Student: The target is ribose-5-phosphate isomerase B: MLFFANDHAGVKLKNVLLQYCLDNHIEHSDLGVSSDSKVDYPDVADLLCKEISLEKESKGILICGSGIGMSIAANRYGHIRAALCLNPYMSILSRKHNDANVLCLGERLIGNEIAIAIVESFLYTDFEGDRHIQRVAKLSGNI

The starting nanobody, numbered sequentially along its chain, is: QVQLQESGGGLVQPGGSLRLSCAASGTTIANRFVGWYRQAPGKERELVASIFSGGVTIYAESVEGRFTISRDNVKNTLYLQMNSLKPEDTAMYYCRDGRTKSWGQGTQVTVSS

Structure prediction before any mutation:
């Protein structure tokens, strides 16, 4: 399952990515918010992070103006490995080496076609495992 | 049933060129995330080049400016044009469809004098 959540600054980019998911038959769940919602970005990150399950291998996409606040908030959770990505190569590495399960995007920082490429990289790049398993496990020990 | 078949590998001298092809069946590569990967003996499989559904391309730093990824949606075929080949480009080259996570069987490229 792929979850989406945004603050008010990420509504347009979320709608682009939701349409990409519909056009490509990608199962997803939109947790909000609409442009009329009075929700701060940490509360939005909380909603999504609570839905992410390591056992079900669910993934999430958090969108705000820069993506930075979403990344900071999401990484407070021990089961979350949130990566702020500005290009598809960052997204590939976040999956390949870091087993990222949450992608953070900034609507003000990236264009629609680049955002779609970042999301495709995130969805379809596998974690390498091997030597990276121990390194990734240390991240959960510091929460 | 997805099948990916690479061709066009071979032995070439340093500075030479090759064009790899990946014919797809059981899936369409039009408007898809597809790419080329390579694996040299004793090394991890690494990304060479990818093309995304919207047409954005990326390249590994080691091949940028020398290799060009492209696709022909009519022939349902992915290409890798490899110019200015170097001995360090020697590897088994694989194509991949990201959506189905499918791999081809690979084609060997060997660059030696």
């Amino acid at each position: 399952m792929l979850f989406f959540a945004n603050d008010h600054a990420g509504v347009k980019l979320k709608n682009v990515l939701l349409q990409y998911c519909l056009d490509n038959h990608i199962e997803h769940s939109d947790l909000g918010v609409s442009s009329d919602s009075k929700v701060d970005y940490p509360d939005v990150a909380d909603l999504l992070c609570k839905e992410i399950s390591l056992e079900k291998e669910s993934k999430g996409i958090l969108i705000c103006g820069s993506g930075i606040g979403m990344s900071i908030a999401a990484n407070r959770y021990g089961h979350i490995r949130a990566a702020l990505c500005l290009n598809p190569y960052m997204s590939i590495l976040s999956r390949k080496h870091n087993d990222a399960n949450v992608l953070c995007l900034g609507e003000r920082l990236i264009g629609n076609e680049i955002a779609i490429a970042i999301v495709e990289s995130f969805l379809y790049t596998d974690f390498e495992g091997d030597r990276h398993i121990q390194r990734v496990a240390k991240l959960s020990g510091n929460i | 049933q997805v099948q990916l078949q690479e061709s066009g590998g071979g032995l070439v001298q340093p500075g030479g060129s090759l064009r790899l092809s990946c014919a797809a069946s059981g899936t369409t590569i039009a408007n898809r995330f597809v790419g080329w990967y390579r694996q040299a003996p004793g090394k991890e499989r690494e990304l060479v080049a990818s093309i995304f559904s919207g047409g954005v391309t990326i390249y590994a730093e080691s091949v940028e400016g020398r290799f060009t990824i492209s696709r022909d949606n009519v022939k349902n075929t992915l290409y890798l044009q490899m110019n200015s080949l170097k001995p360090e480009d020697t590897a088994m080259y694989y194509c991949r469809d990201g959506r189905t996570k499918s791999w081809g069987q690979g084609t060997q490229v060997t660059v030696s004098s």

Where does it sit?

Tutor: On a mostly helical patch including target residues N24, P88, E113 to Y124, and D126. Every structure and binding outcome here is computed, not measured.

Student: The first edit is S to D at position 53, in the binder's CDR2. The serine hydrogen-bonds to target E120 through both backbone and side chain. Does this make a better binder?

Tutor: No, it is predicted to be far worse, with no reliable pose. Aspartate probably repels E120.

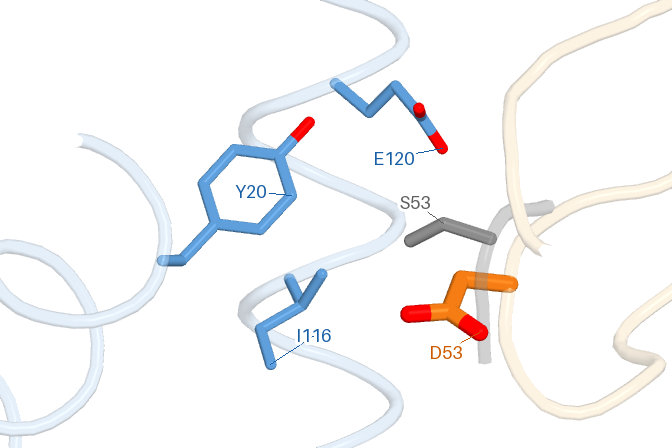
S to D at position 53 near target E120, with the old side chain gray, the new orange and target residues blue. Throughout, dashed lines are the polar contacts of just the one model drawn; the description keeps to bonds found in a majority of the models.

Student: Does I to T at position 58, where CDR2 rests on target P88, render the binder less effective?

Tutor: Yes, less effective in the prediction. Threonine only grazes target Y89 and I92. Although binder L47 gains contact with I92, a smaller, polar residue likely covers the proline poorly.

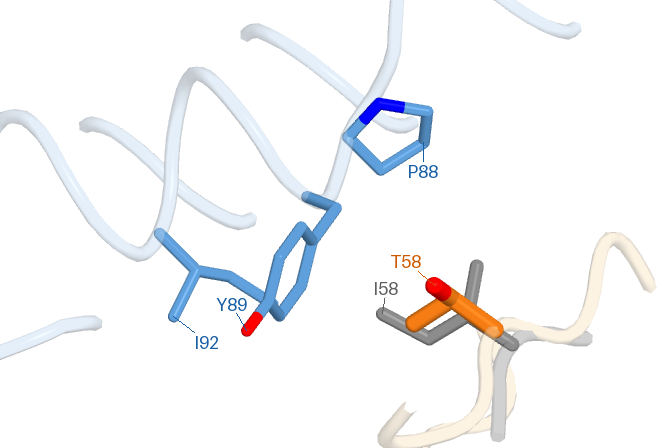
I to T at position 58, with target P88, Y89 and I92.

Student: CDR1's F33 lies against target E120, S121 and Y124. Would you expect F to Y at position 33 to help?

Tutor: Yes, it should, and this becomes the running best. Tyrosine keeps those contacts, and its hydroxyl may suit the polar surroundings. Elsewhere, binder R99 engages target N24 more fully, while binder R96 loses its salt bridge to target D126.

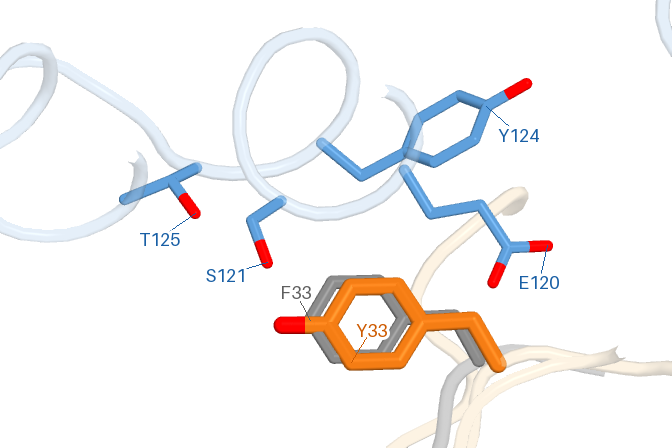
F to Y at position 33, with target E120, S121 and Y124.

Student: CDR2's G54 scarcely reaches target E113. How does G to K at position 54 fare against the running best?

Tutor: It is predicted to fare better, and carries forward. Lysine lies against target E113 and I116, plausibly offering its hydrocarbon stem to the isoleucine and positive charge to an acidic neighborhood.

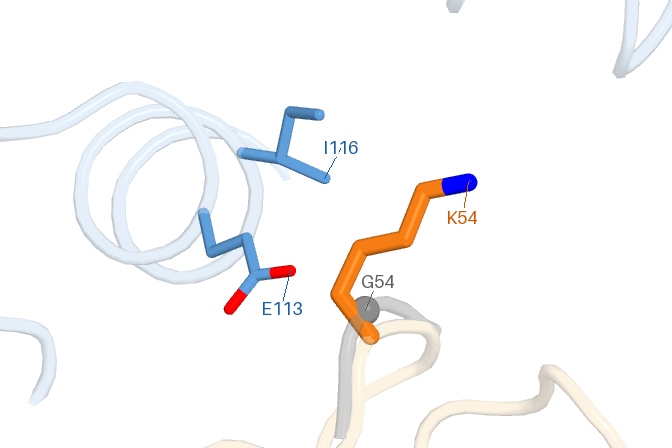
G to K at position 54, with target E113 and I116.

Student: Does Y to N at position 33, replacing the ring against target E120 and Y124, hurt binding?

Tutor: Yes, it hurts predicted binding. Asparagine keeps E120 but loses Y124, and binder R99 stops packing against target N24. Polarity apparently cannot replace the ring's reach.

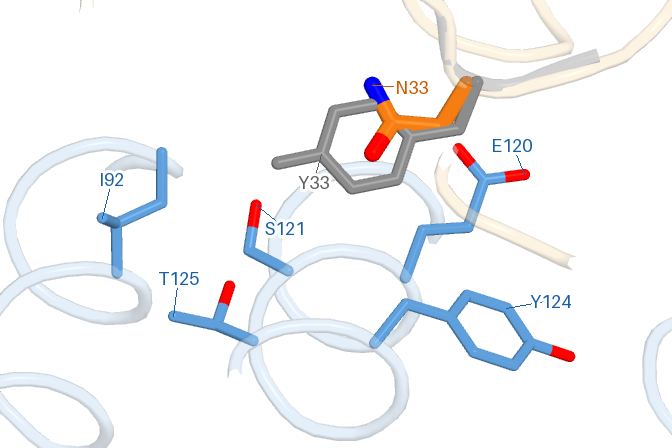
Y to N at position 33, with target E120 and Y124.

Student: CDR1's T28 has no lasting target contact. Would you expect T to S at position 28 to loosen the hold?

Tutor: No, the modelled hold is about the same, probably because serine makes no lasting contact either. The running best keeps threonine.

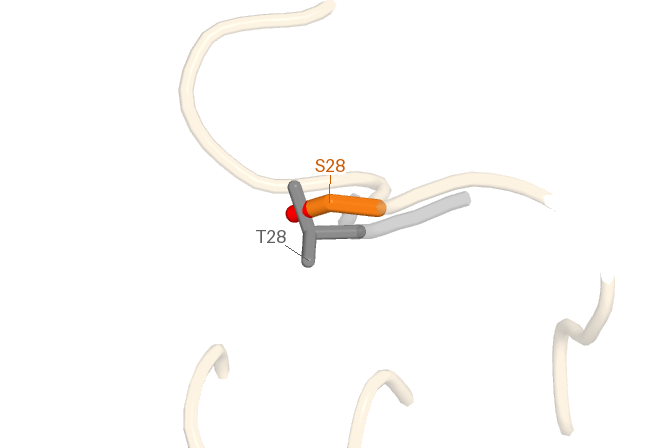
T to S at position 28, with no target residue close enough to draw.

Student: Now T to S at position 28 comes with two CDR3 edits, G to E at position 98 and T to S at position 100. Only G98 even brushes the target, at Y124. Is this a better binder?

Tutor: Yes, it is predicted to be, and all three carry forward. E98 still just brushes Y124, and neither serine makes steady contact. Binder E44 is no longer near the like-charged target E128, but binder R96 loses a hydrogen bond to Y124, and R99 its packing against N24. The contacts don't clearly explain the gain, and no single edit can take credit.

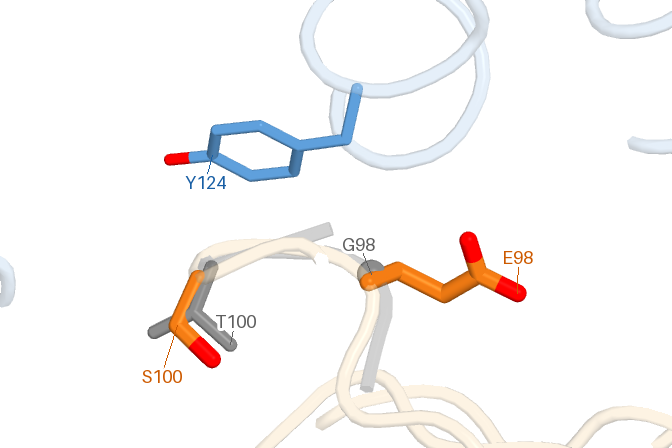
G to E at position 98 and T to S at position 100, with target Y124.

Student: CDR2's F52 nestles against target P88, A117, E120 and S121. Does F to D at position 52 render the binder less effective?

Tutor: Yes, far less by prediction, and no dependable pose emerges. The edit removes a broad nonpolar surface and likely puts negative charge beside E120.

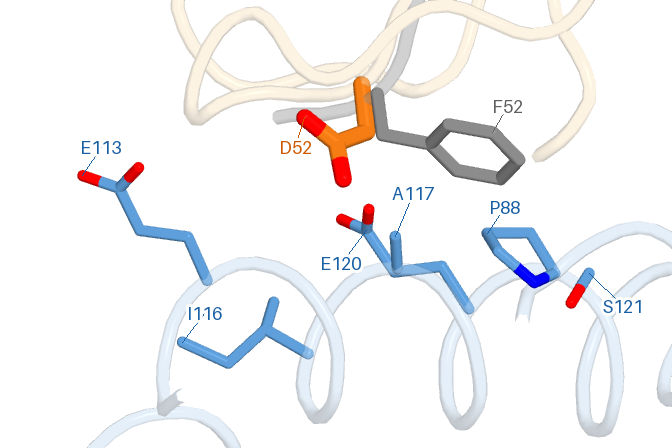
F to D at position 52, laid onto the earlier pose, with target P88, A117 and E120.

Student: Next come F to A at position 52, K to R at position 54 and R to P at position 99. F52 covers that same patch, K54 meets target E113 and I116, and CDR3's R99 hydrogen-bonds to target N24's backbone and leans on Y124. Would you expect these to help?

Tutor: No, they should greatly hinder engagement. Alanine reaches only A117, arginine keeps lysine's partners, and proline keeps only Y124. Binder K101 also loses its salt bridge to target D126. The missing ring is a likely cause, but isn't isolated here.

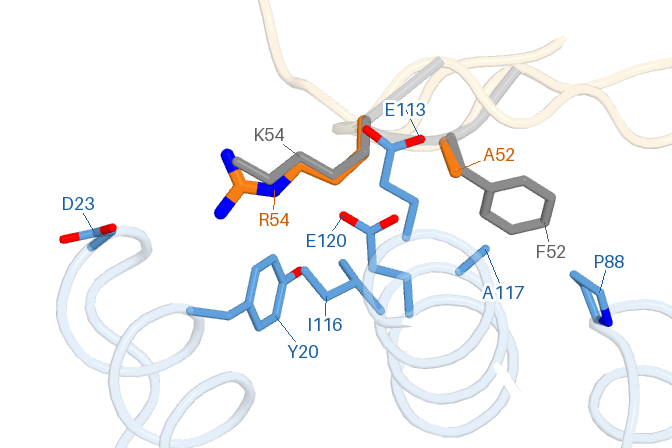
F to A at position 52 and K to R at position 54, with target P88, E113, I116 and A117.

Student: Take S to A at position 53, E to I at position 98 and R to L at position 99. The old residues respectively bond to target E120, skim Y124, and engage N24 and Y124. How does this variant fare?

Tutor: Far worse in the prediction, with no trustworthy pose. Losing serine's bond to E120 could matter, though the edits' effects can't be separated.

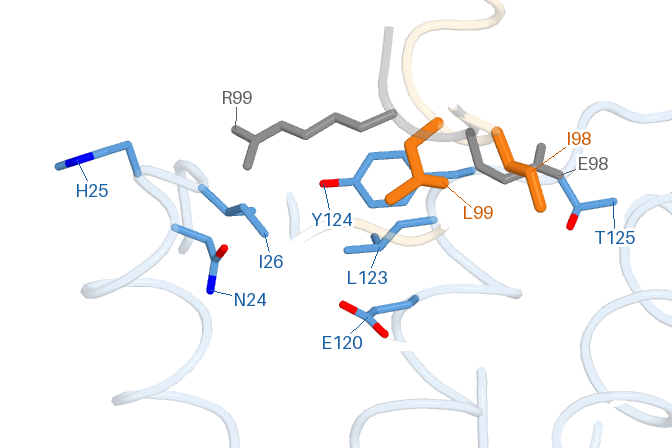
E to I at position 98 and R to L at position 99, laid onto the earlier pose, with target N24 and Y124.

Student: Does K to V at position 54, where lysine meets target E113 and I116, hurt binding?

Tutor: Yes, predicted binding suffers. Valine touches the same residues, which suggests that lysine's charge or length matters beyond simple contact.

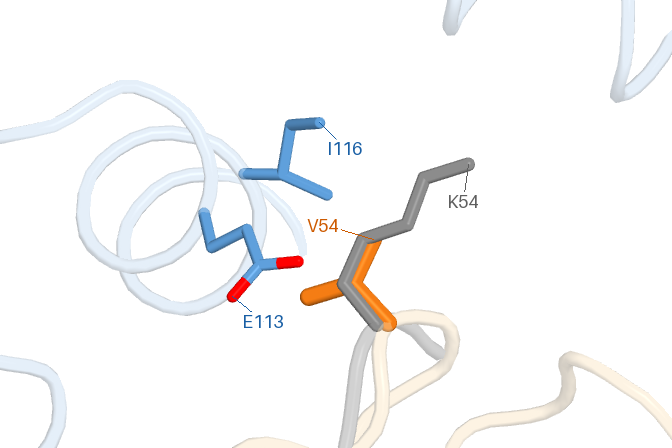
K to V at position 54, with target E113 and I116.

Student: Would you expect R to L at position 99 alone, replacing the arginine on target N24 and Y124, to loosen the hold?

Tutor: Yes, the modelled hold loosens. Leucine keeps Y124 but loses the N24 hydrogen bond, and binder E44 again approaches the like-charged target E128. Which change matters is unclear.

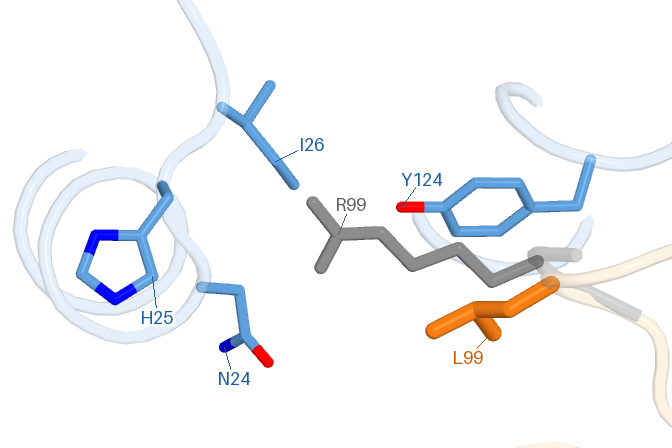
R to L at position 99, with target N24 and Y124.

Student: Consider Y to S at position 33, F to T at position 52 and S to R at position 53. All three old residues contact target E120, and the rings span P88 to Y124. Does this make a better binder?

Tutor: No, a far worse one by prediction, lacking a credible pose. Removing both rings and the serine probably dismantles the interface's core, though blame can't be apportioned.

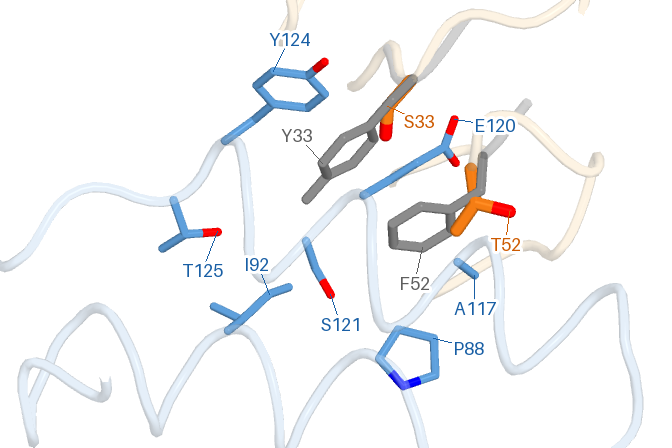
Y to S at position 33 and F to T at position 52, laid onto the earlier pose, with target P88, E120 and Y124.

Student: Does S to G at position 53, removing the hydroxyl that bonds to target E120, render the binder less effective?

Tutor: Yes, it is predicted to be far less effective. The backbone hydrogen bond survives, so the hydroxyl seems crucial, although glycine may also make the loop floppier.

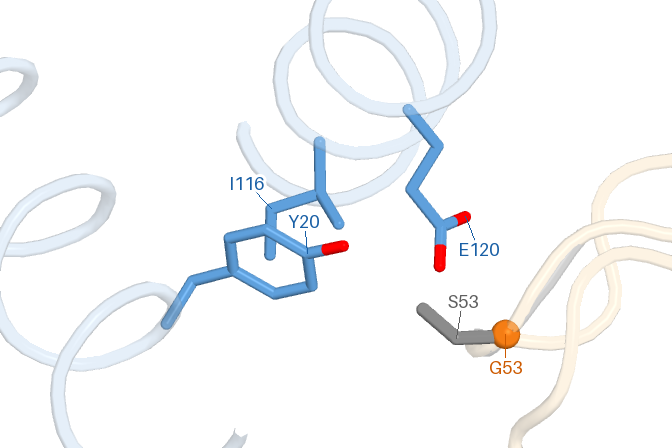
S to G at position 53, with target Y20, I116 and E120.

Student: Would you expect Y to F at position 33, reverting the ring on target E120, S121 and Y124, to help?

Tutor: No, it should hinder engagement. Phenylalanine has the same partners, but binder F52 loses target S121. Tyrosine's hydroxyl may help seat the neighboring ring, though the contacts show no hydrogen bond for it.

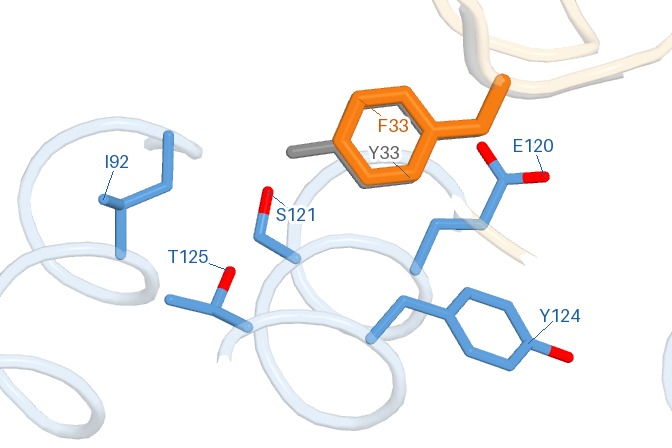
Y to F at position 33, with target E120, S121 and Y124.

Student: How does R to I at position 99, again replacing the arginine on target N24 and Y124, fare?

Tutor: About equally in the prediction, so arginine stays. Isoleucine keeps Y124 and loses N24, while binder K101 gains a hydrogen bond to Y124's backbone. That may compensate, and the N24 bond appears dispensable.

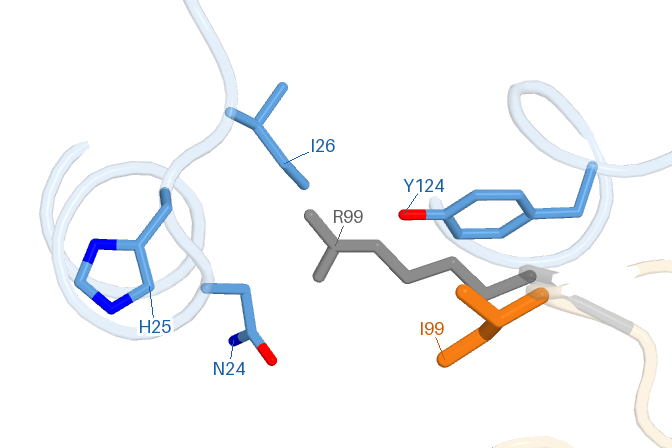
R to I at position 99, with target N24 and Y124.

Student: Does F to I at position 52, replacing the ring on target P88, A117, E120 and S121, hurt binding?

Tutor: Yes, it badly hurts predicted binding. Isoleucine keeps only P88 and A117. Binder V56 loses target E113 and I114, and binder E44 nears the like-charged target D130, despite new contacts for binder Y33 and I58. Being hydrophobic seems insufficient without the ring's breadth.

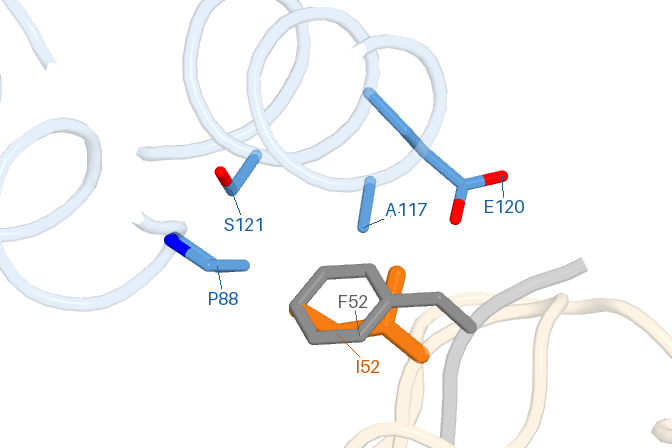
F to I at position 52, with target P88, A117, E120 and S121.

Student: Which design is best overall?

Tutor: The one from round seven, with Y33, K54, S28, E98 and S100. It is predicted to bind far better than the start, with a confidently modelled interface: QVQLQESGGGLVQPGGSLRLSCAASGTSIANRYVGWYRQAPGKERELVASIFSKGVTIYAESVEGRFTISRDNVKNTLYLQMNSLKPEDTAMYYCRDERSKSWGQGTQVTVSS

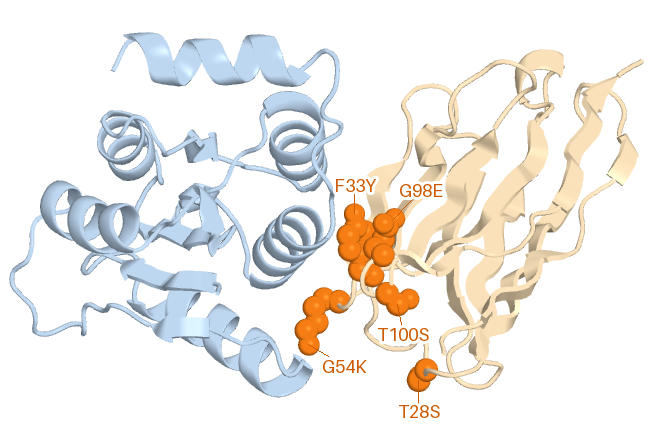
The final complex, target pale blue and binder pale orange, with side chains changed from the start as orange spheres.

Student: What does this target want from a binder?

Tutor: The predictions favor a core around target E120: phenylalanine at binder position 52, serine at 53 for hydrogen bonding, and tyrosine at 33 reaching Y124. Around it they favor lysine at 54 against target E113 and I116, and isoleucine at 58 on P88. Binder V56 and K101's salt bridge to target D126 also contribute contacts, but go untested. Position 99 accepts arginine or isoleucine against Y124 more readily than leucine. The predictions argue against shrinking either ring, removing the hydroxyl at 33 or 53, or placing negative charge beside E120.